# A nanobody against a Hymenobacter DUF1735 protein

The surface covered by this nanobody was a patch of beta strands and adjoining loops on a DUF1735 domain-containing protein from Hymenobacter. Every structure and binding outcome here came from computation, and nothing was measured.

Target sequence, possibly a single domain: MKQPFYTIFFLLFAALTMLTSCEKDDVLDNMVIPQTTITFDDNIDKITADYKVNSTLTLKISGLNTATSVQVTSRYTASGATKTKEVATLIPTNGVATLSVPVSALRNTADGAITGATTTTASRTSNTYSLIVKATLPNNITEQRIFSAIIVQ

Starting nanobody, numbered sequentially along the chain: EVQLVESGGGLVQPGGSLRLSCAASGRSISDYAMAWFRQAPGQEREFVAGINGNGMRILYADSVRGRFTNSRDNSKNTLYLQMNSLRAEDTAVYYCAAKSESKSDNLVQSSYYDYWGQGTLVTVSS

Structure prediction before any mutation:
Amino acid sequence: MKQPFYTIFFLLFAALTMLTSCEKDDVLDNMVIPQTTITFDDNIDKITADYKVNSTLTLKISGLNTATSVQVTSRYTASGATKTKEVATLIPTNGVATLSVPVSALRNTADGAITGATTTTASRTSNTYSLIVKATLPNNITEQRIFSAIIVQ
Amino acid sequence: EVQLVESGGGLVQPGGSLRLSCAASGRSISDYAMAWFRQAPGQEREFVAGINGNGMRILYADSVRGRFTNSRDNSKNTLYLQMNSLRAEDTAVYYCAAKSESKSDNLVQSSYYDYWGQGTLVTVSS
């Protein structure tokens, strides 16, 4: 049985639940202004996509109505260690910002080139780049969400 | 006008594979985003996989990610769905659909798709 994350979060359904599932009520009291709800791909809210290794990675980021900027950081594994790379800083227009960068921008050149996954699960896992999308709201409040880009051959 | 004809459906045992094809005619599909949808009896039609016009960005429904591969060959005007590790819940009529790239970046919602095939039945049963 999958243990949904309790409850309070936005909401993961594979998932991961912390014990204190009852946090949902606290979330309603904390519907604070200012707030954003980060969504992807014209609000269809898919959190992952495959991209060909020799392509331009595009990602439409929405729900940014109060955000003043968006920072995108790629997180990946290289040589058994977690690595990060700053990918872009975006300025929303009417609550939307679009990331458009070459796939090569997701990885530091010191860690080698992205070669792209083949058909195996292990190859797809090693070619997964977590794009940490961090929105800055007024008063330096931040919110973030992760989009998984899987780079494929 | 784009006309779409799916093929490759059939009966297969769980764990098996099938490859669906969607042959397009009337226009080149290179300016069209394409998708596969499926509909099981008594269910609403659901998104399976989408691919943009140049084939470089591919989205999958969570239930099929890692098992299905959506691809296109614009020189053959054909969209493909390779289905591996098939399960009973994959039983459905599979539809190919197309929409102009200029209409929307939304690859998932069926209402954005203007052109549809007649469907091909996939049955996964032991």

At the start, binder CDR2 paired with a target strand through backbone hydrogen bonds, M56 to target K52 and I58 to target D50. CDR3 lay against the loop around target D42. Each mutant was made from and compared with the incumbent, the best design up to that point. All substitutions were in the binder.

## CDR2 and the neighboring CDR3 residues

The first mutant changed L to I at position 59, where leucine rested against target K46 and A49. Predicted binding was greatly reduced. No reliable pose emerged, so the cause was unclear, though branching nearer the backbone may have fitted poorly in this sequence.

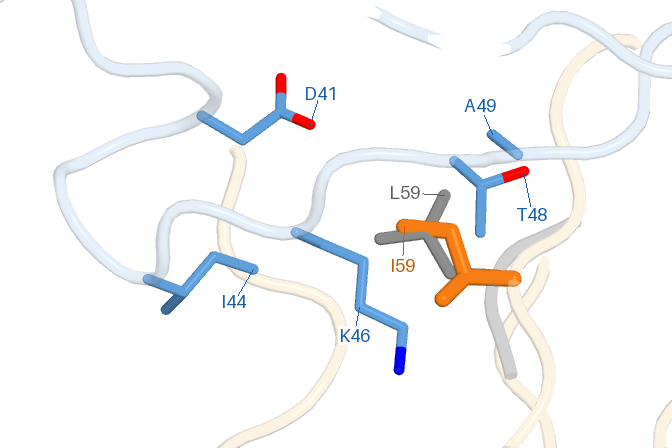
L to I at position 59 near target K46 and A49, with the old side chain gray, the new one orange and target residues blue. These views use one predicted model apiece and draw its polar contacts as dashes; a bond that most other predictions lack is treated as absent in the text.

Next came R to Y at position 57 with I to V at position 58. R57 had formed a salt bridge with target D41, lain against and hydrogen-bonded to target Y51, and bonded to the backbone of target T58. I58 had paired with target D50. Predicted binding was far weaker, and the binder could not be placed with confidence. Losing the salt bridge was a plausible cause, but the two effects could not be separated.

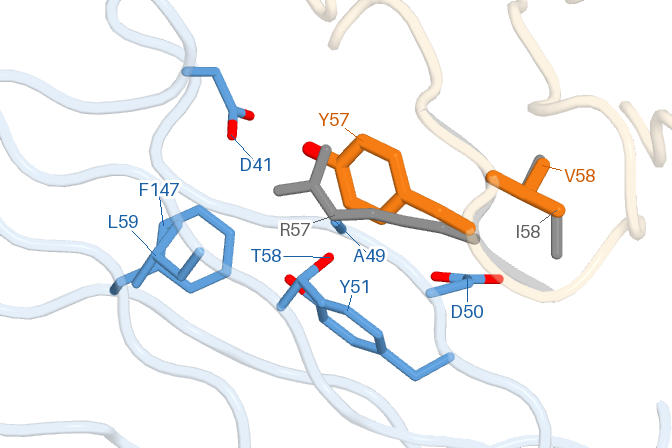
R to Y at position 57 and I to V at position 58, overlaid on the earlier pose near target D41, D50 and Y51.

L to K at position 107 replaced a CDR3 residue that only grazed target I44. It was predicted to weaken binding sharply and gave no dependable complex. So slight a contact did not explain the loss, and the leucine may have supported the loop itself.

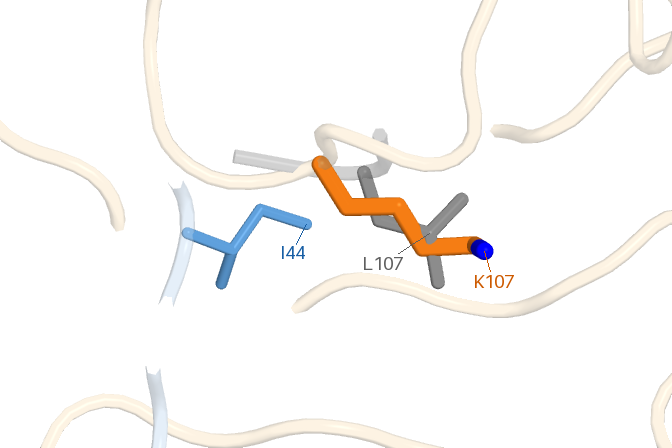
L to K at position 107 beside target I44.

Another mutant combined G to L at position 55, which brushed target K52, with N to L at position 106, which lay against target I44. Predicted binding fell steeply, leaving the pose uncertain. Either substitution could have distorted its loop.

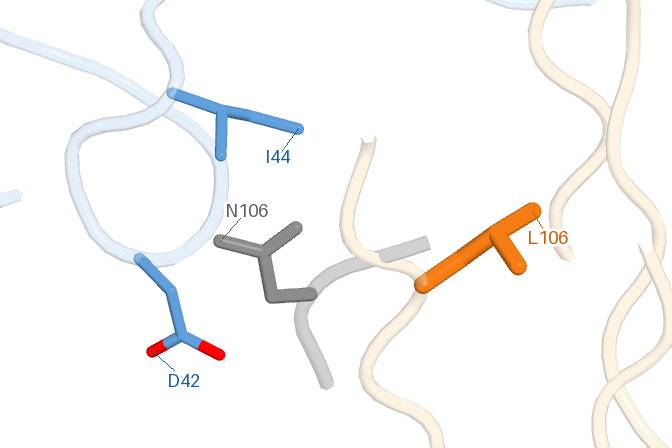
N to L at position 106, overlaid on the earlier pose near target D42 and I44.

R to F at position 57 exchanged the partner of target D41, Y51 and T58 for an aromatic ring. Predicted binding was much weaker, with no credible pose. Phenylalanine can form neither salt bridges nor side-chain hydrogen bonds, which probably left these polar groups unsatisfied.

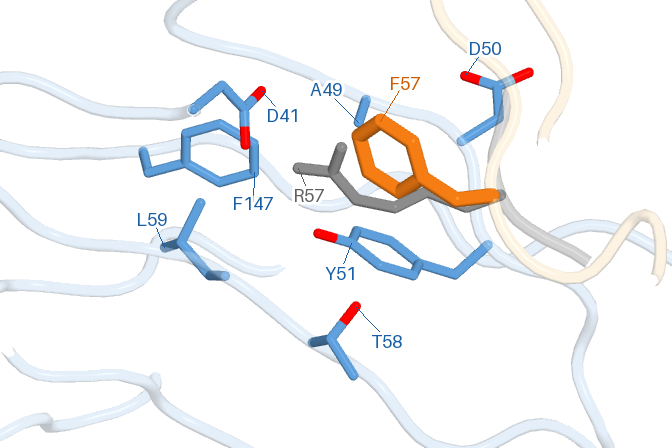
R to F at position 57, overlaid on the earlier pose near target D41, Y51 and T58.

L to R at position 59 altered the contact with target K46 and A49. It was predicted to weaken binding greatly, and the modelled placement was unreliable. A long, positive side chain may have been unwelcome beside a target lysine.

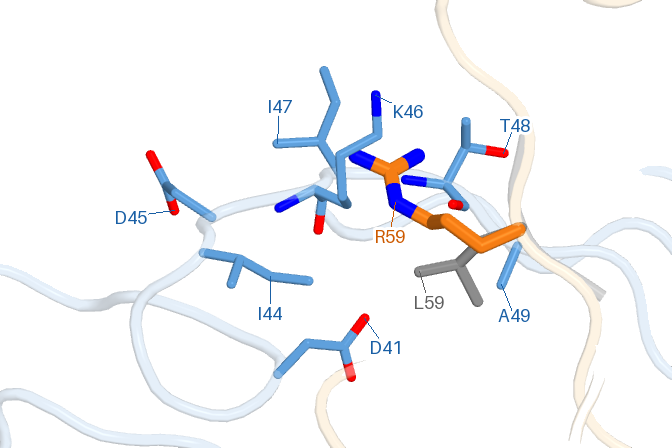
L to R at position 59, overlaid on the earlier pose near target K46 and A49.

## CDR2 along the target strand

R to K at position 57 shortened the side chain that reached target D41, Y51 and T58. Predicted binding was improved, and this mutant became the incumbent. K57 kept the salt bridge and both hydrogen bonds, and lay against target A49 as well as Y51. Its compact charged tip may have fitted better. CDR3 contacts also shifted: D105 lost its backbone hydrogen bond to target D42, and N106 and V108 left target I44.

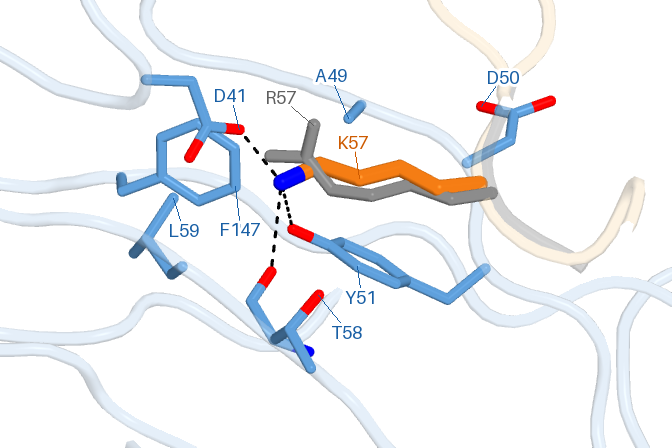
R to K at position 57 among target D41, A49, Y51 and T58.

G to N at position 55 added a side chain where the binder had only skimmed target K52. Predicted binding was greatly reduced, and no convincing pose was found. The turn may have needed the backbone freedom of glycine.

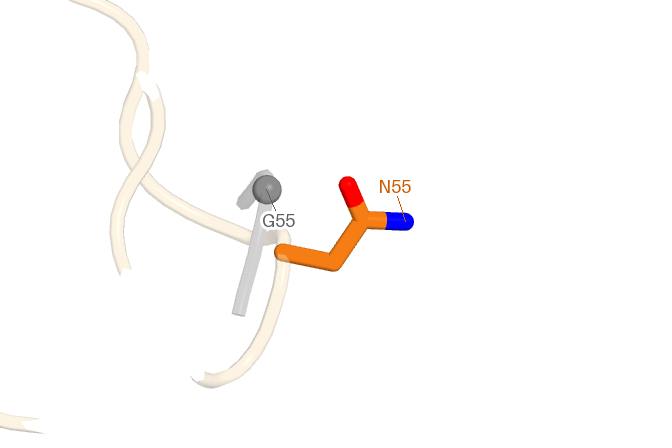
G to N at position 55, with no target residue close enough to be drawn.

G to F at the same lightly contacting position 55 was paired with D to Q at position 105. D105 now lay against target D41 and K60, with its negative charge close to target D41 and D42. Predicted binding was far weaker, without a trustworthy pose. Losing the glycine might have sufficed, so the glutamine could not be judged.

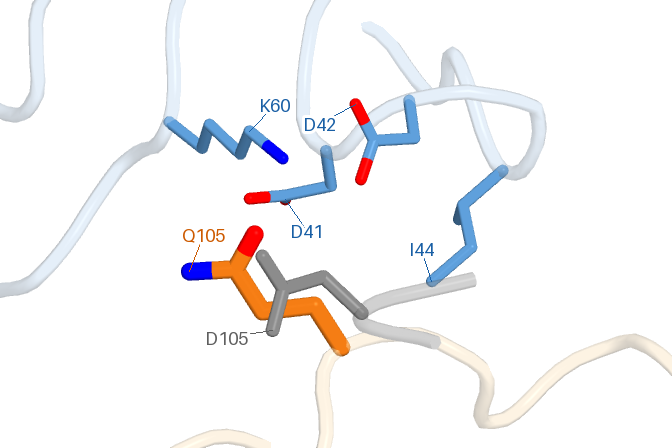
D to Q at position 105 near target D41, D42 and K60.

I to H at position 58 changed a residue that shared a backbone hydrogen bond with target D50. It was predicted to weaken binding severely and left the complex ill-defined. Histidine favors strands less than isoleucine does, which may have loosened the pairing.

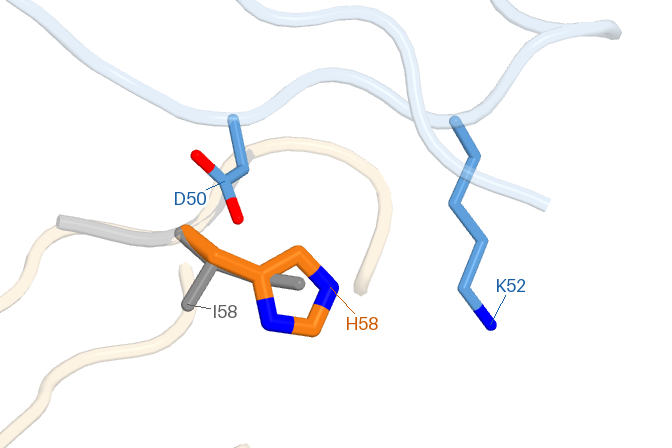
I to H at position 58 beside target D50 and K52.

## CDR2 and CDR3 around target D41

One mutant combined L to I at position 59, against target K46 and A49, with D to P at position 105, against target D41 and K60. Predicted binding was stronger, and both substitutions joined K57 in the incumbent. The new residues kept those packing partners, while framework R65 lost contact with target T48. Proline removed a negative charge near target D41 and D42 and may have stiffened the loop. Neither substitution could be credited alone, although the earlier loss with I59 suggested that its effect depended on context.

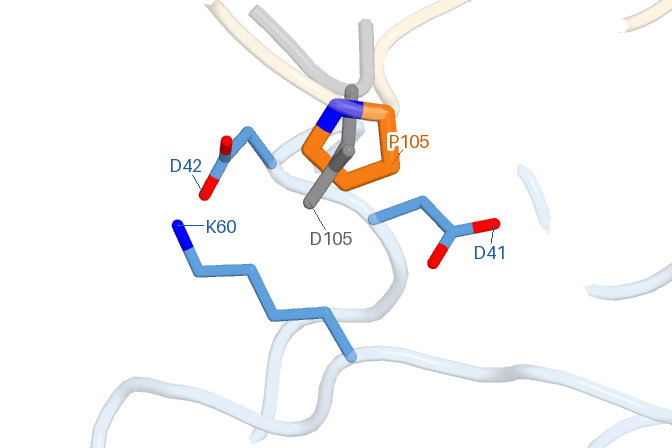
D to P at position 105 near target D41, D42 and K60.

K to G at position 57 came with I to Y at position 58, replacing the lysine that engaged target D41, A49, Y51 and T58 and the isoleucine beside target D50. Predicted binding dropped sharply, and no pose was well supported. Glycine could not supply the salt bridge, but the bulky tyrosine may also have contributed.

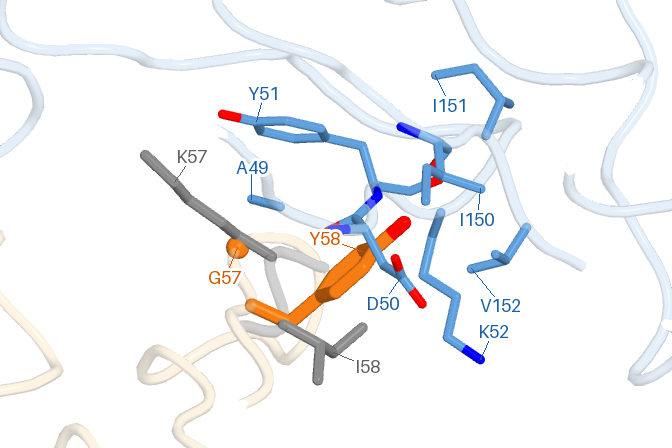
K to G at position 57 and I to Y at position 58, overlaid on the earlier pose near target A49, D50, Y51 and K52.

P to I at position 105 replaced the ring resting on target D41 and K60. Predicted binding was greatly reduced. I105 touched only target D41, S104 lost its hydrogen bond to target D42, and I59 left target A49, though R65 regained target T48. The bulkier residue probably displaced the loop.

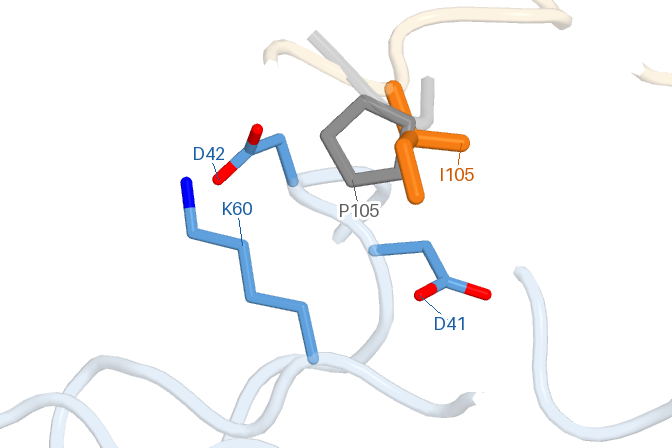
P to I at position 105 near target D41, D42 and K60.

## CDR1 and the CDR3 loop

S to T at position 28 involved a CDR1 residue with no consistent target contact. Predicted binding was essentially unchanged, and the incumbent stayed. T28 made no lasting contact either, which likely explained the result. Elsewhere, binder R65 came near the like-charged target K46.

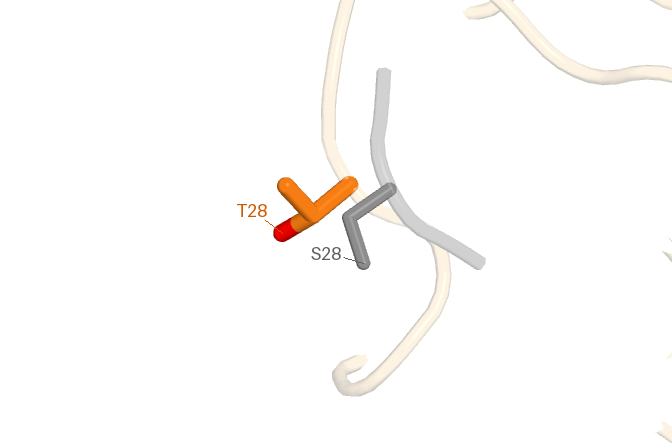
S to T at position 28, with no target residue close enough to be drawn.

With P to Y at position 105, the contact with target D41 and K60 was varied again. Predicted binding was weaker, though the loss was smaller than with isoleucine. Y105 kept both partners, but the bond from S104 to target D42 disappeared and R65 approached target K46. Here too, a larger residue may have shifted the loop.

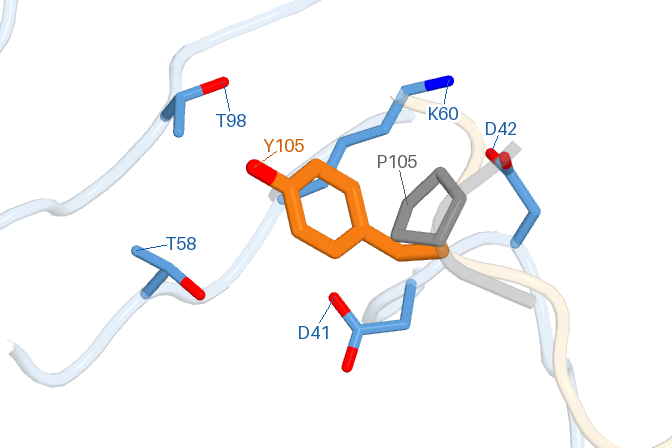
P to Y at position 105 near target D41, D42 and K60.

S to I at position 104 replaced the hydroxyl bonded to target D42. It was predicted to weaken binding greatly. I104 lay against target K60 instead, P105 lost both its partners, and I59 left target A49. The serine had probably helped anchor CDR3.

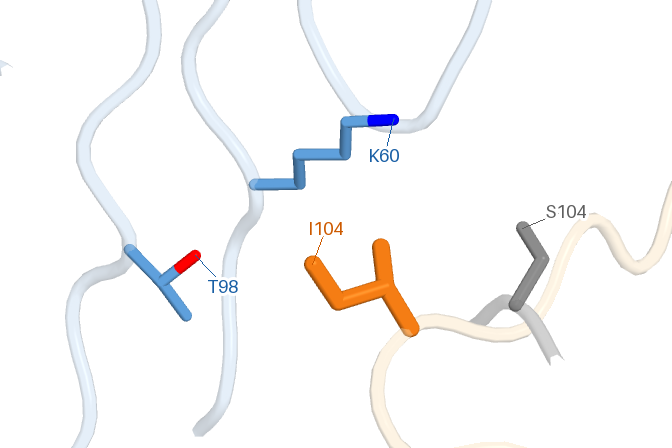
S to I at position 104 near target K60 and T98, with the old binder overlaid on the new pose.

## What the target favored

The best design carried R to K at position 57, L to I at position 59 and D to P at position 105. Its modelled interface was confident, and its predicted binding was far stronger than at the start.

Final sequence: EVQLVESGGGLVQPGGSLRLSCAASGRSISDYAMAWFRQAPGQEREFVAGINGNGMKIIYADSVRGRFTNSRDNSKNTLYLQMNSLRAEDTAVYYCAAKSESKSPNLVQSSYYDYWGQGTLVTVSS

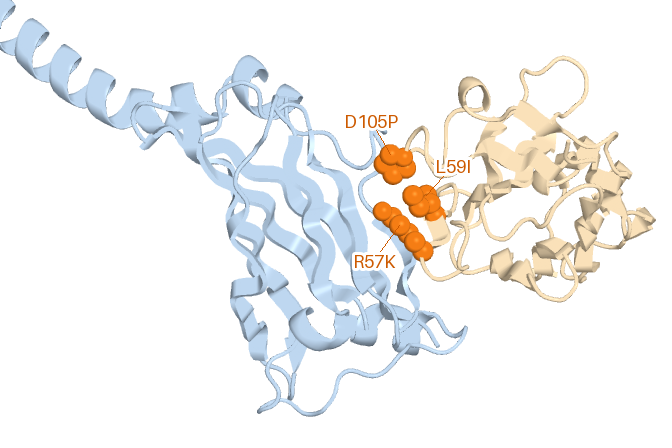
The final complex, with the target pale blue, the binder pale orange and side chains that differ from the start as orange spheres.

In CDR2, the predictions favored strand pairing through M56 and I58, with a positive residue between them, preferably lysine, reaching target D41, Y51 and T58. They favored an aliphatic residue at position 59 against target K46 and A49, with isoleucine succeeding only alongside K57 and P105. In CDR3, they favored a small hydrogen-bond donor at position 104 for target D42 and proline at position 105 against target D41 and K60. N106 added hydrogen bonds to the backbone of both target aspartates, while Y60 and V108 met target K46.

The predictions argued against replacing binder G55 or I58, removing the charge at position 57, placing a positive residue at position 59 or 107, and adding bulky side chains at position 104 or 105.